The target is a COQ10 START domain-containing protein (coenzyme Q-binding protein) from bacteria; the sequence shown may be one domain of it. START-type folds typically enclose a cavity that holds greasy ligands.

Target sequence: MRNILKRTVLLGLAFGVLGMGLNLTAPPAQSTSKIDVRLLDQGDGRPKTVKAVGLINVPIAKVWKALTNYADYQKFMPKIASSKLEARKGNLAQATLMLDVPWPFTGTWYTNKYVETPSVHSIRWSMLKGSIKHNEGSWQLKAQGKATYATYTVTADLGVPVIPKWMYGEVTKSTIPSIFEAVEKYSVRL

The site combines two loops and a helix. One loop presents P102, W103, P104, F105, T106 and G107; the other runs from L158 to P164. The helix contributes W166, M167, E170, V171, S174 and T175. The surface is mostly hydrophobic, with backbone groups and a few polar or charged residues at its margins.

The binder is a 66-residue, three-helix minibinder. Helix 1 lies against target W103, helix 2 spans both loops, and helix 3 covers the target helix and F105.

Starting binder sequence: ESKILKKFKKKLEKIKEKFKKKNGGNDDDDDDFEAKFEAVLDLFDEFKDEFKKDGDLDELIKYFFQ

Co-folded model of the target and the binder:
Amino acid sequence: MRNILKRTVLLGLAFGVLGMGLNLTAPPAQSTSKIDVRLLDQGDGRPKTVKAVGLINVPIAKVWKALTNYADYQKFMPKIASSKLEARKGNLAQATLMLDVPWPFTGTWYTNKYVETPSVHSIRWSMLKGSIKHNEGSWQLKAQGKATYATYTVTADLGVPVIPKWMYGEVTKSTIPSIFEAVEKYSVRL
Amino acid sequence: ESKILKKFKKKLEKIKEKFKKKNGGNDDDDDDFEAKFEAVLDLFDEFKDEFKKDGDLDELIKYFFQ
Repeated sequence: MRNILKRTVLLGLAFGVLGMGLNLTAPPAQSTSKIDVRLLDQGDGRPKTVKAVGLINVPIAKVWKALTNYADYQKFMPKIASSKLEARKGNLAQATLMLDVPWPFTGTWYTNKYVETPSVHSIRWSMLKGSIKHNEGSWQLKAQGKATYATYTVTADLGVPVIPKWMYGEVTKSTIPSIFEAVEKYSVRL
Repeated sequence: ESKILKKFKKKLEKIKEKFKKKNGGNDDDDDDFEAKFEAVLDLFDEFKDEFKKDGDLDELIKYFFQ
């Protein structure tokens, strides 16, 4: 049992969950983009959730097309080396993501199940398998004129930290807005 | 590239080579898995004061996570 958990615990901090260092009592993290990032702690020992809210200056249909094009994540999502759509049946999809990260984080991958609810522009995912312990999250979109109001969540099990606590705030402040920026840049041309 | 990031990357490479040599090039040994992340955490902490200056921490984050 201990050996089964070692690799998953150590890698879970580095990827898709880098925002776990924010304190809910602290001011929202600030970045060069207009993204409000918060850390939600349930206080019951469960992993913390990063919640980010921001405006993507692209119409909702294009943003939705970008976010549901899992096979293209390797073209625009930060630090994705490859992405493969494993299966799709209606509003259910499975995709495998391999990260493009330097040592010691090399070899990080996971397969997610995505549940799409197009009528309300919602995507939710959870991890089926991978080299990390836990990954889940969501996108919730709402049209706002010619732009999209987007809410992003990600929850991960941080077990053993792979970055020190003094870096959490700045890593979260930098990496989460880059996801919104990447989605905007890719989706504008769709 | 800043002087501080260059120094950090040089030390990171030394840690990488130490674990690579010890394992005969095999990175999936369970006994060394926690030790390499602990060493990298210690390296981050060694550079804490240098990286807290403006711009240098941003470069480090870009290298690993952006």

All structures and binding outcomes here are computed from models, not measured, so every effect is a prediction, and whether any design really binds is unknown. Each step is compared with the parent, the best design so far.

## Step 1: D27->N, F51->W, F64->Q

Affinity after D27->N, F51->W and F64->Q is predicted to stand far below that of the parent, which is kept. In the parent, binder F64 on helix 3 packs against target P102 and F105, F51 on helix 2 only grazes W166, and D27 sits in a loop without a steady contact. The variant's modelled pose is too uncertain to read new contacts. Polar glutamine probably suits the greasy P102/F105 patch less well than phenylalanine, but the three mutations are not separated.

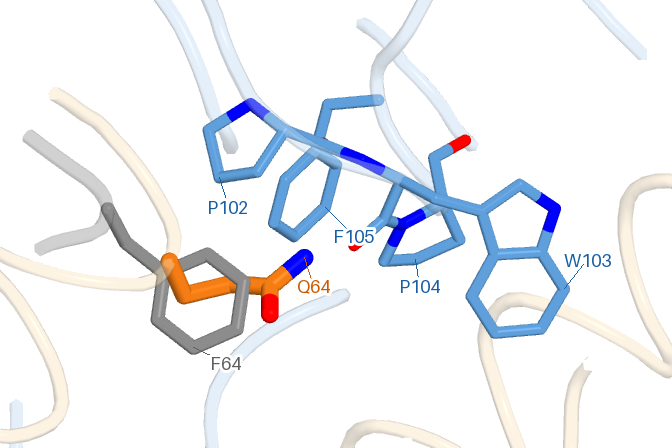
F64->Q laid onto the earlier design's pose, with the old side chain gray, the new one orange and target residues P102, W103, P104 and F105 blue. Here and below, any dashes link polar atoms that lie close in one sampled model; a bond that most other predictions lack is treated as absent in the text.

## Step 2: F33->K, L41->K

For the variant with F33->K and L41->K, predicted target affinity versus the parent is higher, and both mutations are carried forward. Both residues are on helix 2. F33 has no steady target contact; K33 makes a side-chain hydrogen bond to the backbone of target S131. L41 packs on P161, V162, I163 and P164, and K41 keeps all of these but I163. A likely reason is that lysine's long carbon chain can still cover this loop while its charge stays in water. The two contributions cannot be divided.

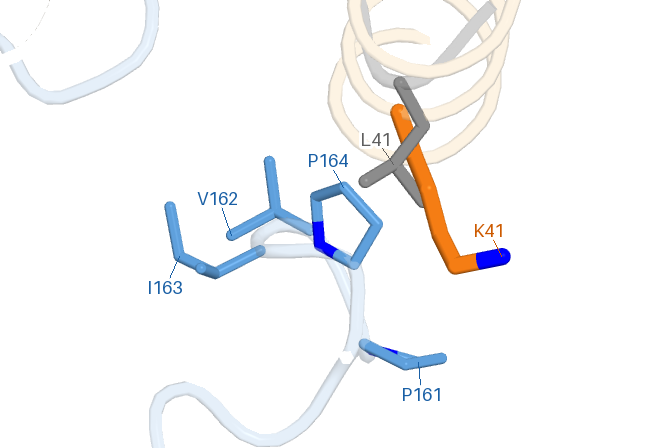
L41->K beside target residues P161, V162, I163 and P164.

## Step 3: K16->L, I61->N

The predicted verdict on K16->L with I61->N is strongly reduced binding, and the parent stays. Binder K16, on helix 1, packs along target W103; I61, on helix 3, packs on E170 and V171. The model settles on no reliable pose for the variant, so the fate of these contacts is unclear. Asparagine is smaller and more polar than isoleucine, which may cost hydrophobic packing near V171. The share due to K16->L is unknown.

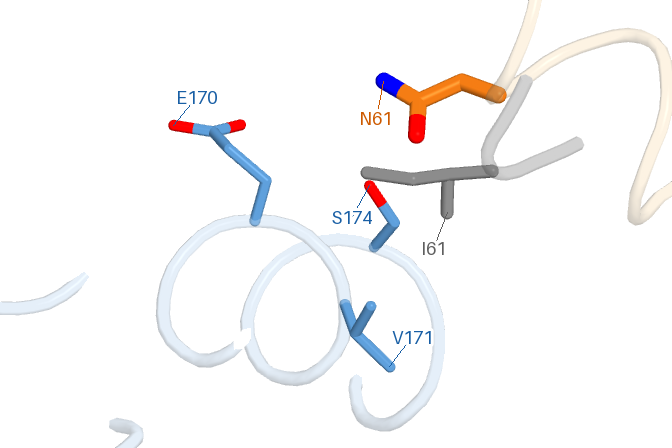
I61->N laid onto the earlier design's pose, near target residues E170, V171 and S174.

## Step 4: V40->S, F65->K, Q66->L

Together, V40->S, F65->K and Q66->L are expected to weaken binding severely, so none is kept. On helix 2, S40 still touches target W103 and P104 but loses V162. On helix 3, F65 gives up F105, I163 and V171; K65 instead reaches K79 and D100, forming a salt bridge with D100. At the C-terminus, Q66 loses its side-chain hydrogen bond to the S174 backbone, while L66 packs on I163 and V171. The whole pose shifts. The new salt bridge apparently does not repay the lost hydrophobic packing.

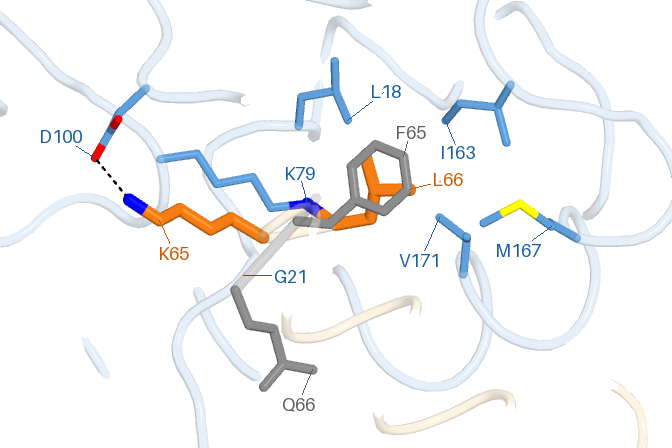
F65->K and Q66->L with target residues L18, G21, K79, D100, I163, M167 and V171.

## Step 5: D28->N, F37->Y

Swapping in D28->N and F37->Y is predicted to leave the binder about as good as the parent, so the parent is retained. Loop residue 28 has no steady target contact in either form. On helix 2, F37 packs on target P104, F105, V160 and V162; Y37 keeps all four and adds L158. Tyrosine preserves the aromatic ring, which plausibly explains why this hydrophobic patch tolerates it. Elsewhere, binder D58 gains a hydrogen bond to S174, with no clear overall benefit.

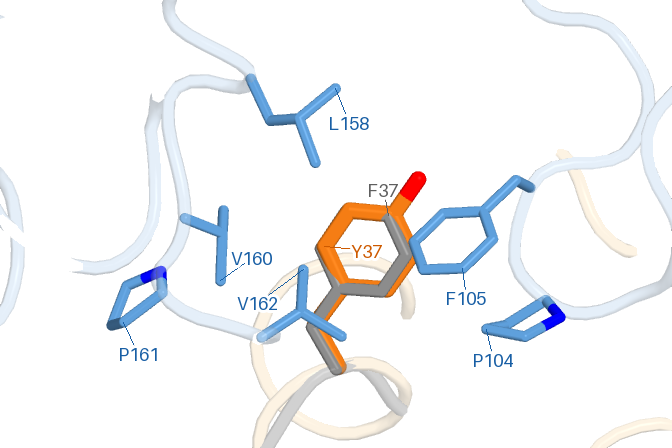
F37->Y, with the old binder laid onto the new pose, near target residues P104, F105, L158, V160, P161 and V162.

## Step 6: V40->M, L57->S

In comparison to the parent, the binder carrying V40->M and L57->S shows a predicted loss of affinity, and neither mutation is kept. On helix 2, M40 holds target P104 and V162 but no longer packs on W103. On helix 3, L57 packs on W166 and E170, whereas S57 has only a marginal contact with E170. Serine's small, polar side chain probably covers W166 poorly, though the effect of V40->M is not isolated.

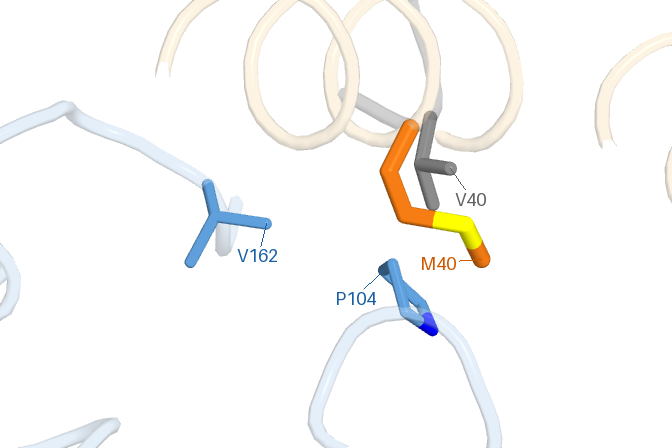
V40->M, with the old binder laid onto the new pose, near target residues P104 and V162.

## Step 7: L12->I, F37->N, K41->R

Affinity after L12->I, F37->N and K41->R is predicted to stand far below that of the parent, which remains in place. Binder L12 packs on target W103, F37 on P104, F105, V160 and V162, and K41 on P161, V162 and P164. No dependable pose emerges for the variant. Replacing an aromatic ring with small, polar asparagine in a hydrophobic patch is a plausible cause, but the other two mutations could also contribute.

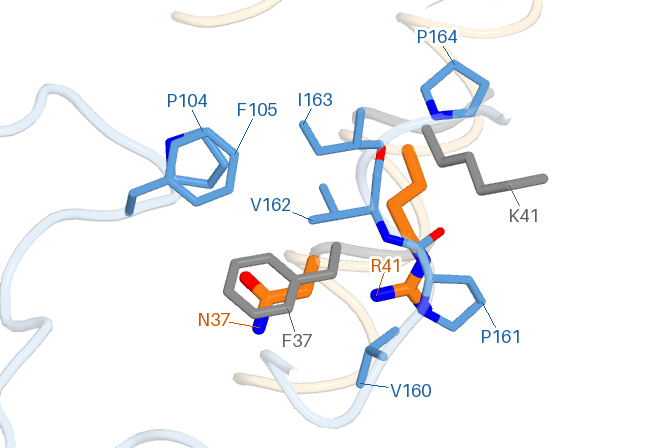
F37->N and K41->R laid onto the earlier design's pose, with target residues P104, F105, V160, P161, V162, I163 and P164.

## Step 8: K16->W, K36->Y

For the variant with K16->W and K36->Y, predicted target affinity versus the parent is much lower, and the parent stands. Both lysines pack on target W103, K16 from helix 1 and K36 from helix 2; K36 also touches P104. The variant's placement is unreliable, so its contacts offer no explanation. Two bulky aromatics may simply be hard to fit around W103.

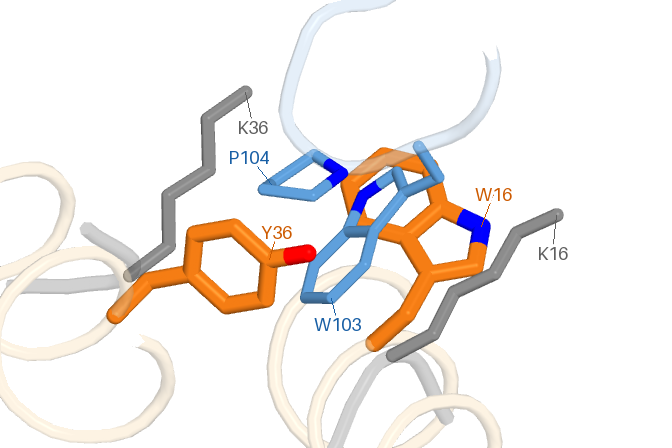
K16->W and K36->Y laid onto the earlier design's pose, near target residues W103 and P104.

## Step 9: K41->V, Q66->Y

The predicted verdict on K41->V with Q66->Y is reduced binding, so the parent is unchanged. V41 exchanges target P161 for I163 while keeping V162 and P164. Y66 loses the side-chain hydrogen bond to the S174 backbone and packs on S178 instead. Binder V40 also loses V162. Valine is shorter than lysine and may cover the loop less fully, but the change at 66 is an equally possible cause.

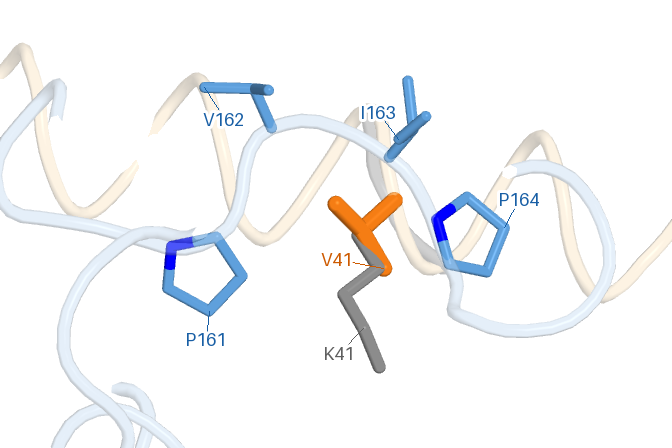
K41->V, with the old binder laid onto the new pose, near target residues P161, V162, I163 and P164.

## Step 10: K48->Y, F65->T

Together, K48->Y and F65->T are expected to weaken binding, and neither is carried forward. On helix 2, Y48 still packs on target W166, as K48 does. On helix 3, F65 packs on F105, I163 and V171, but T65 reaches only T175. Binder Y63 also loses P102, and Q66 loses its hydrogen bond to the S174 backbone. Threonine is probably too small to replace phenylalanine's hydrophobic coverage.

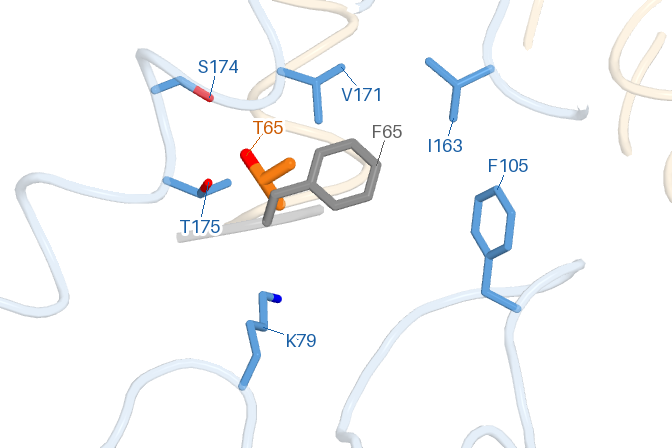
F65->T with target residues K79, F105, I163, V171, S174 and T175.

## Step 11: F37->D, K41->S

Swapping in F37->D and K41->S is predicted to leave a weaker binder than the parent, which is kept. D37 loses target P104, F105, V160 and V162, touching only P161; S41 retains V162 alone. Elsewhere on helix 2, K33 loses its hydrogen bond to the S131 backbone, E34 loses V160 and K36 loses P104. A charged aspartate likely suits this hydrophobic patch badly, while serine is too short to span the loop as lysine does.

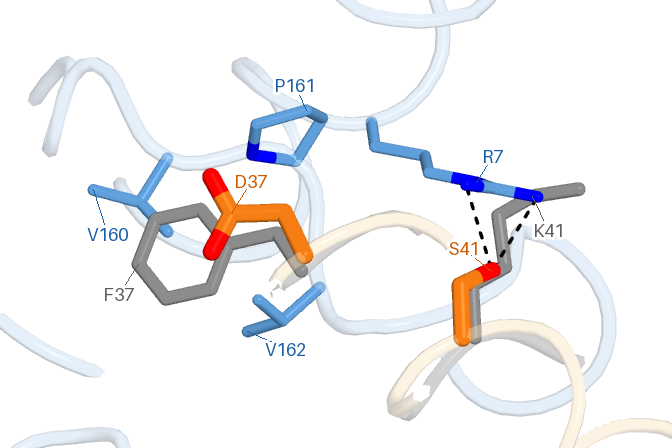
F37->D and K41->S, with the old binder laid onto the new pose, near target residues R7, V160, P161 and V162.

## Step 12: D28->N, F37->Y, F44->M

In comparison to the parent, the binder carrying D28->N, F37->Y and F44->M shows a predicted gain in affinity, and all three are carried forward. Y37 keeps target P104, F105, V160 and V162, and N28 remains without a steady contact. M44 packs on I163, P164 and M167, just as F44 does. Since the first two mutations alone are about level in step 5, the gain points to F44->M in their company. Its own contacts do not explain why. Binder D29 gains a hydrogen bond to T106 and packing on T106 and G107, while K36 loses P104 and V40 loses V162.

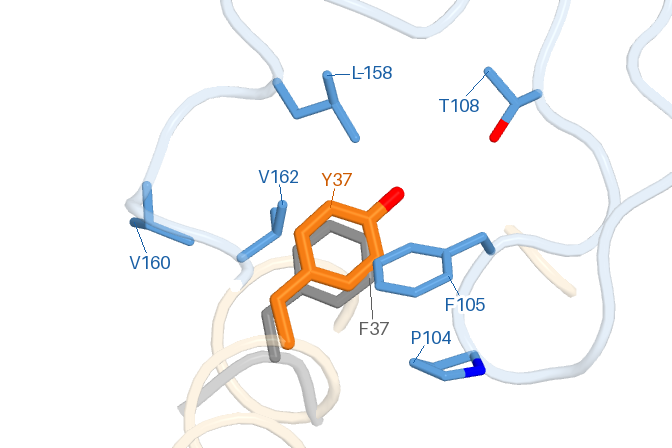
F37->Y with target residues P104, F105, T108, L158, V160 and V162.

## Step 13: F51->W, F65->I

Affinity after F51->W and F65->I is predicted to stand far below that of the parent, so both are dropped. W51 packs on target W166 more firmly than F51 does, but I65 gives up F105, I163 and V171 for T175. Binder Q66 exchanges its side-chain bond to the S174 backbone for a backbone hydrogen bond to K79, and loses T175. Isoleucine is hydrophobic but lacks an aromatic ring, which may matter beside F105.

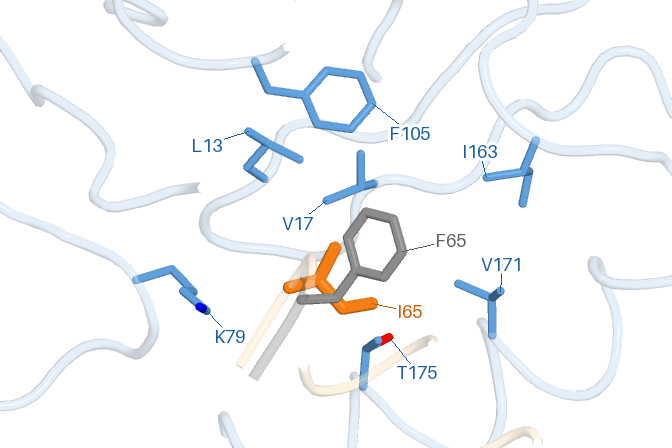
F65->I with target residues L13, V17, K79, F105, I163, V171 and T175.

## Step 14: K16->A, F19->H, K41->Y

For the variant with K16->A, F19->H and K41->Y, predicted target affinity versus the parent is lower, and the parent remains. A16 and H19 still pack on target W103, and Y41 still covers P161 through P164. K36 gains P104, and E38 gains a salt bridge with R2, but D29 loses its contacts with T106 and G107. These mixed changes do not clearly explain the result.

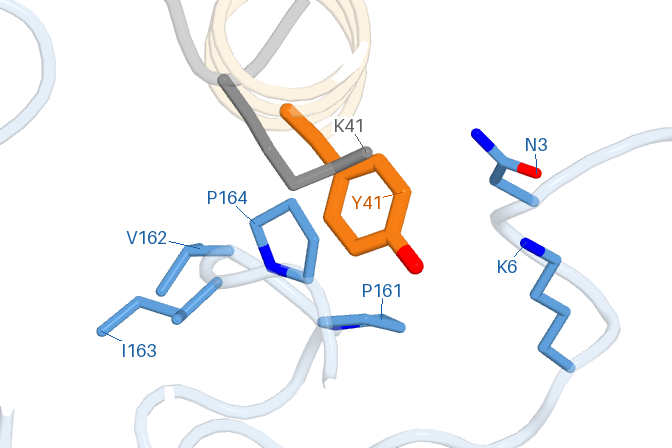
K41->Y with target residues N3, K6, P161, V162, I163 and P164.

## Step 15: K16->R, D29->H, E34->K

The predicted verdict on K16->R, D29->H and E34->K is reduced binding, so the parent is kept. R16 still packs on target W103 and K34 on V160, but H29 loses the hydrogen bond to T106 and the packing on T106 and G107. K41 loses P161 and I163, and Q66 loses its bond to the S174 backbone. New hydrogen bonds from D27 to W103 and N28 to the T106 backbone seem not to compensate.

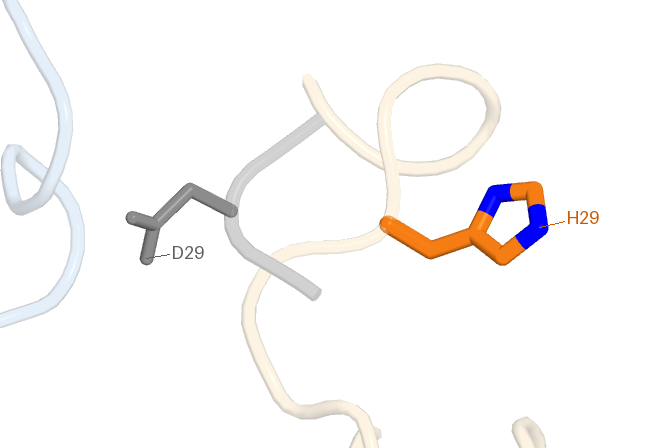
D29->H, with the old binder laid onto the new pose; no target residue is close enough to be drawn.

## What this target wants from a binder

The best design is the one from step 12, predicted to be far better than the start. It carries D28->N, F33->K, F37->Y, L41->K and F44->M.

Final binder sequence: ESKILKKFKKKLEKIKEKFKKKNGGNDNDDDDKEAKYEAVKDLMDEFKDEFKKDGDLDELIKYFFQ

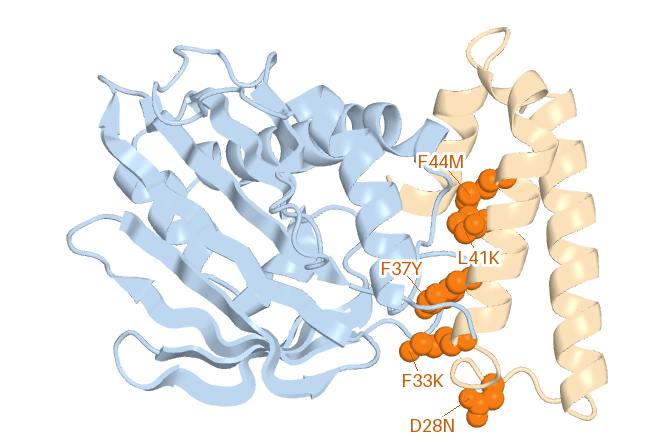
The whole final complex, with the target pale blue, the binder pale orange and the side chains that differ from the start shown as orange spheres.

The predictions favor a broad hydrophobic interface with polar contacts at its edges. On helix 2, position 37 wants an aromatic side chain against target P104, F105, V160 and V162: tyrosine is tolerated, while asparagine and aspartate appear only in weaker variants. Position 44 favors flexible, hydrophobic methionine against I163, P164 and M167. At position 41, lysine is the best choice seen along P161 to P164; arginine, valine, serine and tyrosine all fall short, though always alongside other mutations.

On helix 3, phenylalanine at 65 is the safest choice against F105, I163 and V171, since lysine, threonine and isoleucine all accompany losses. Hydrophobic residues at 57, 61 and 64 also look worth keeping, on the thinner evidence of one combined variant each.

Around W103, K16 is best left alone: leucine, tryptophan, alanine and arginine all occur in weaker variants, though never by themselves. At the margins, K33 toward the S131 backbone, D29 toward T106 and Q66 toward the S174 backbone are sensible to preserve. What to avoid, above all, is trading hydrophobic coverage for small or charged side chains at the core, or assuming that a new salt bridge or hydrogen bond will make up for lost packing.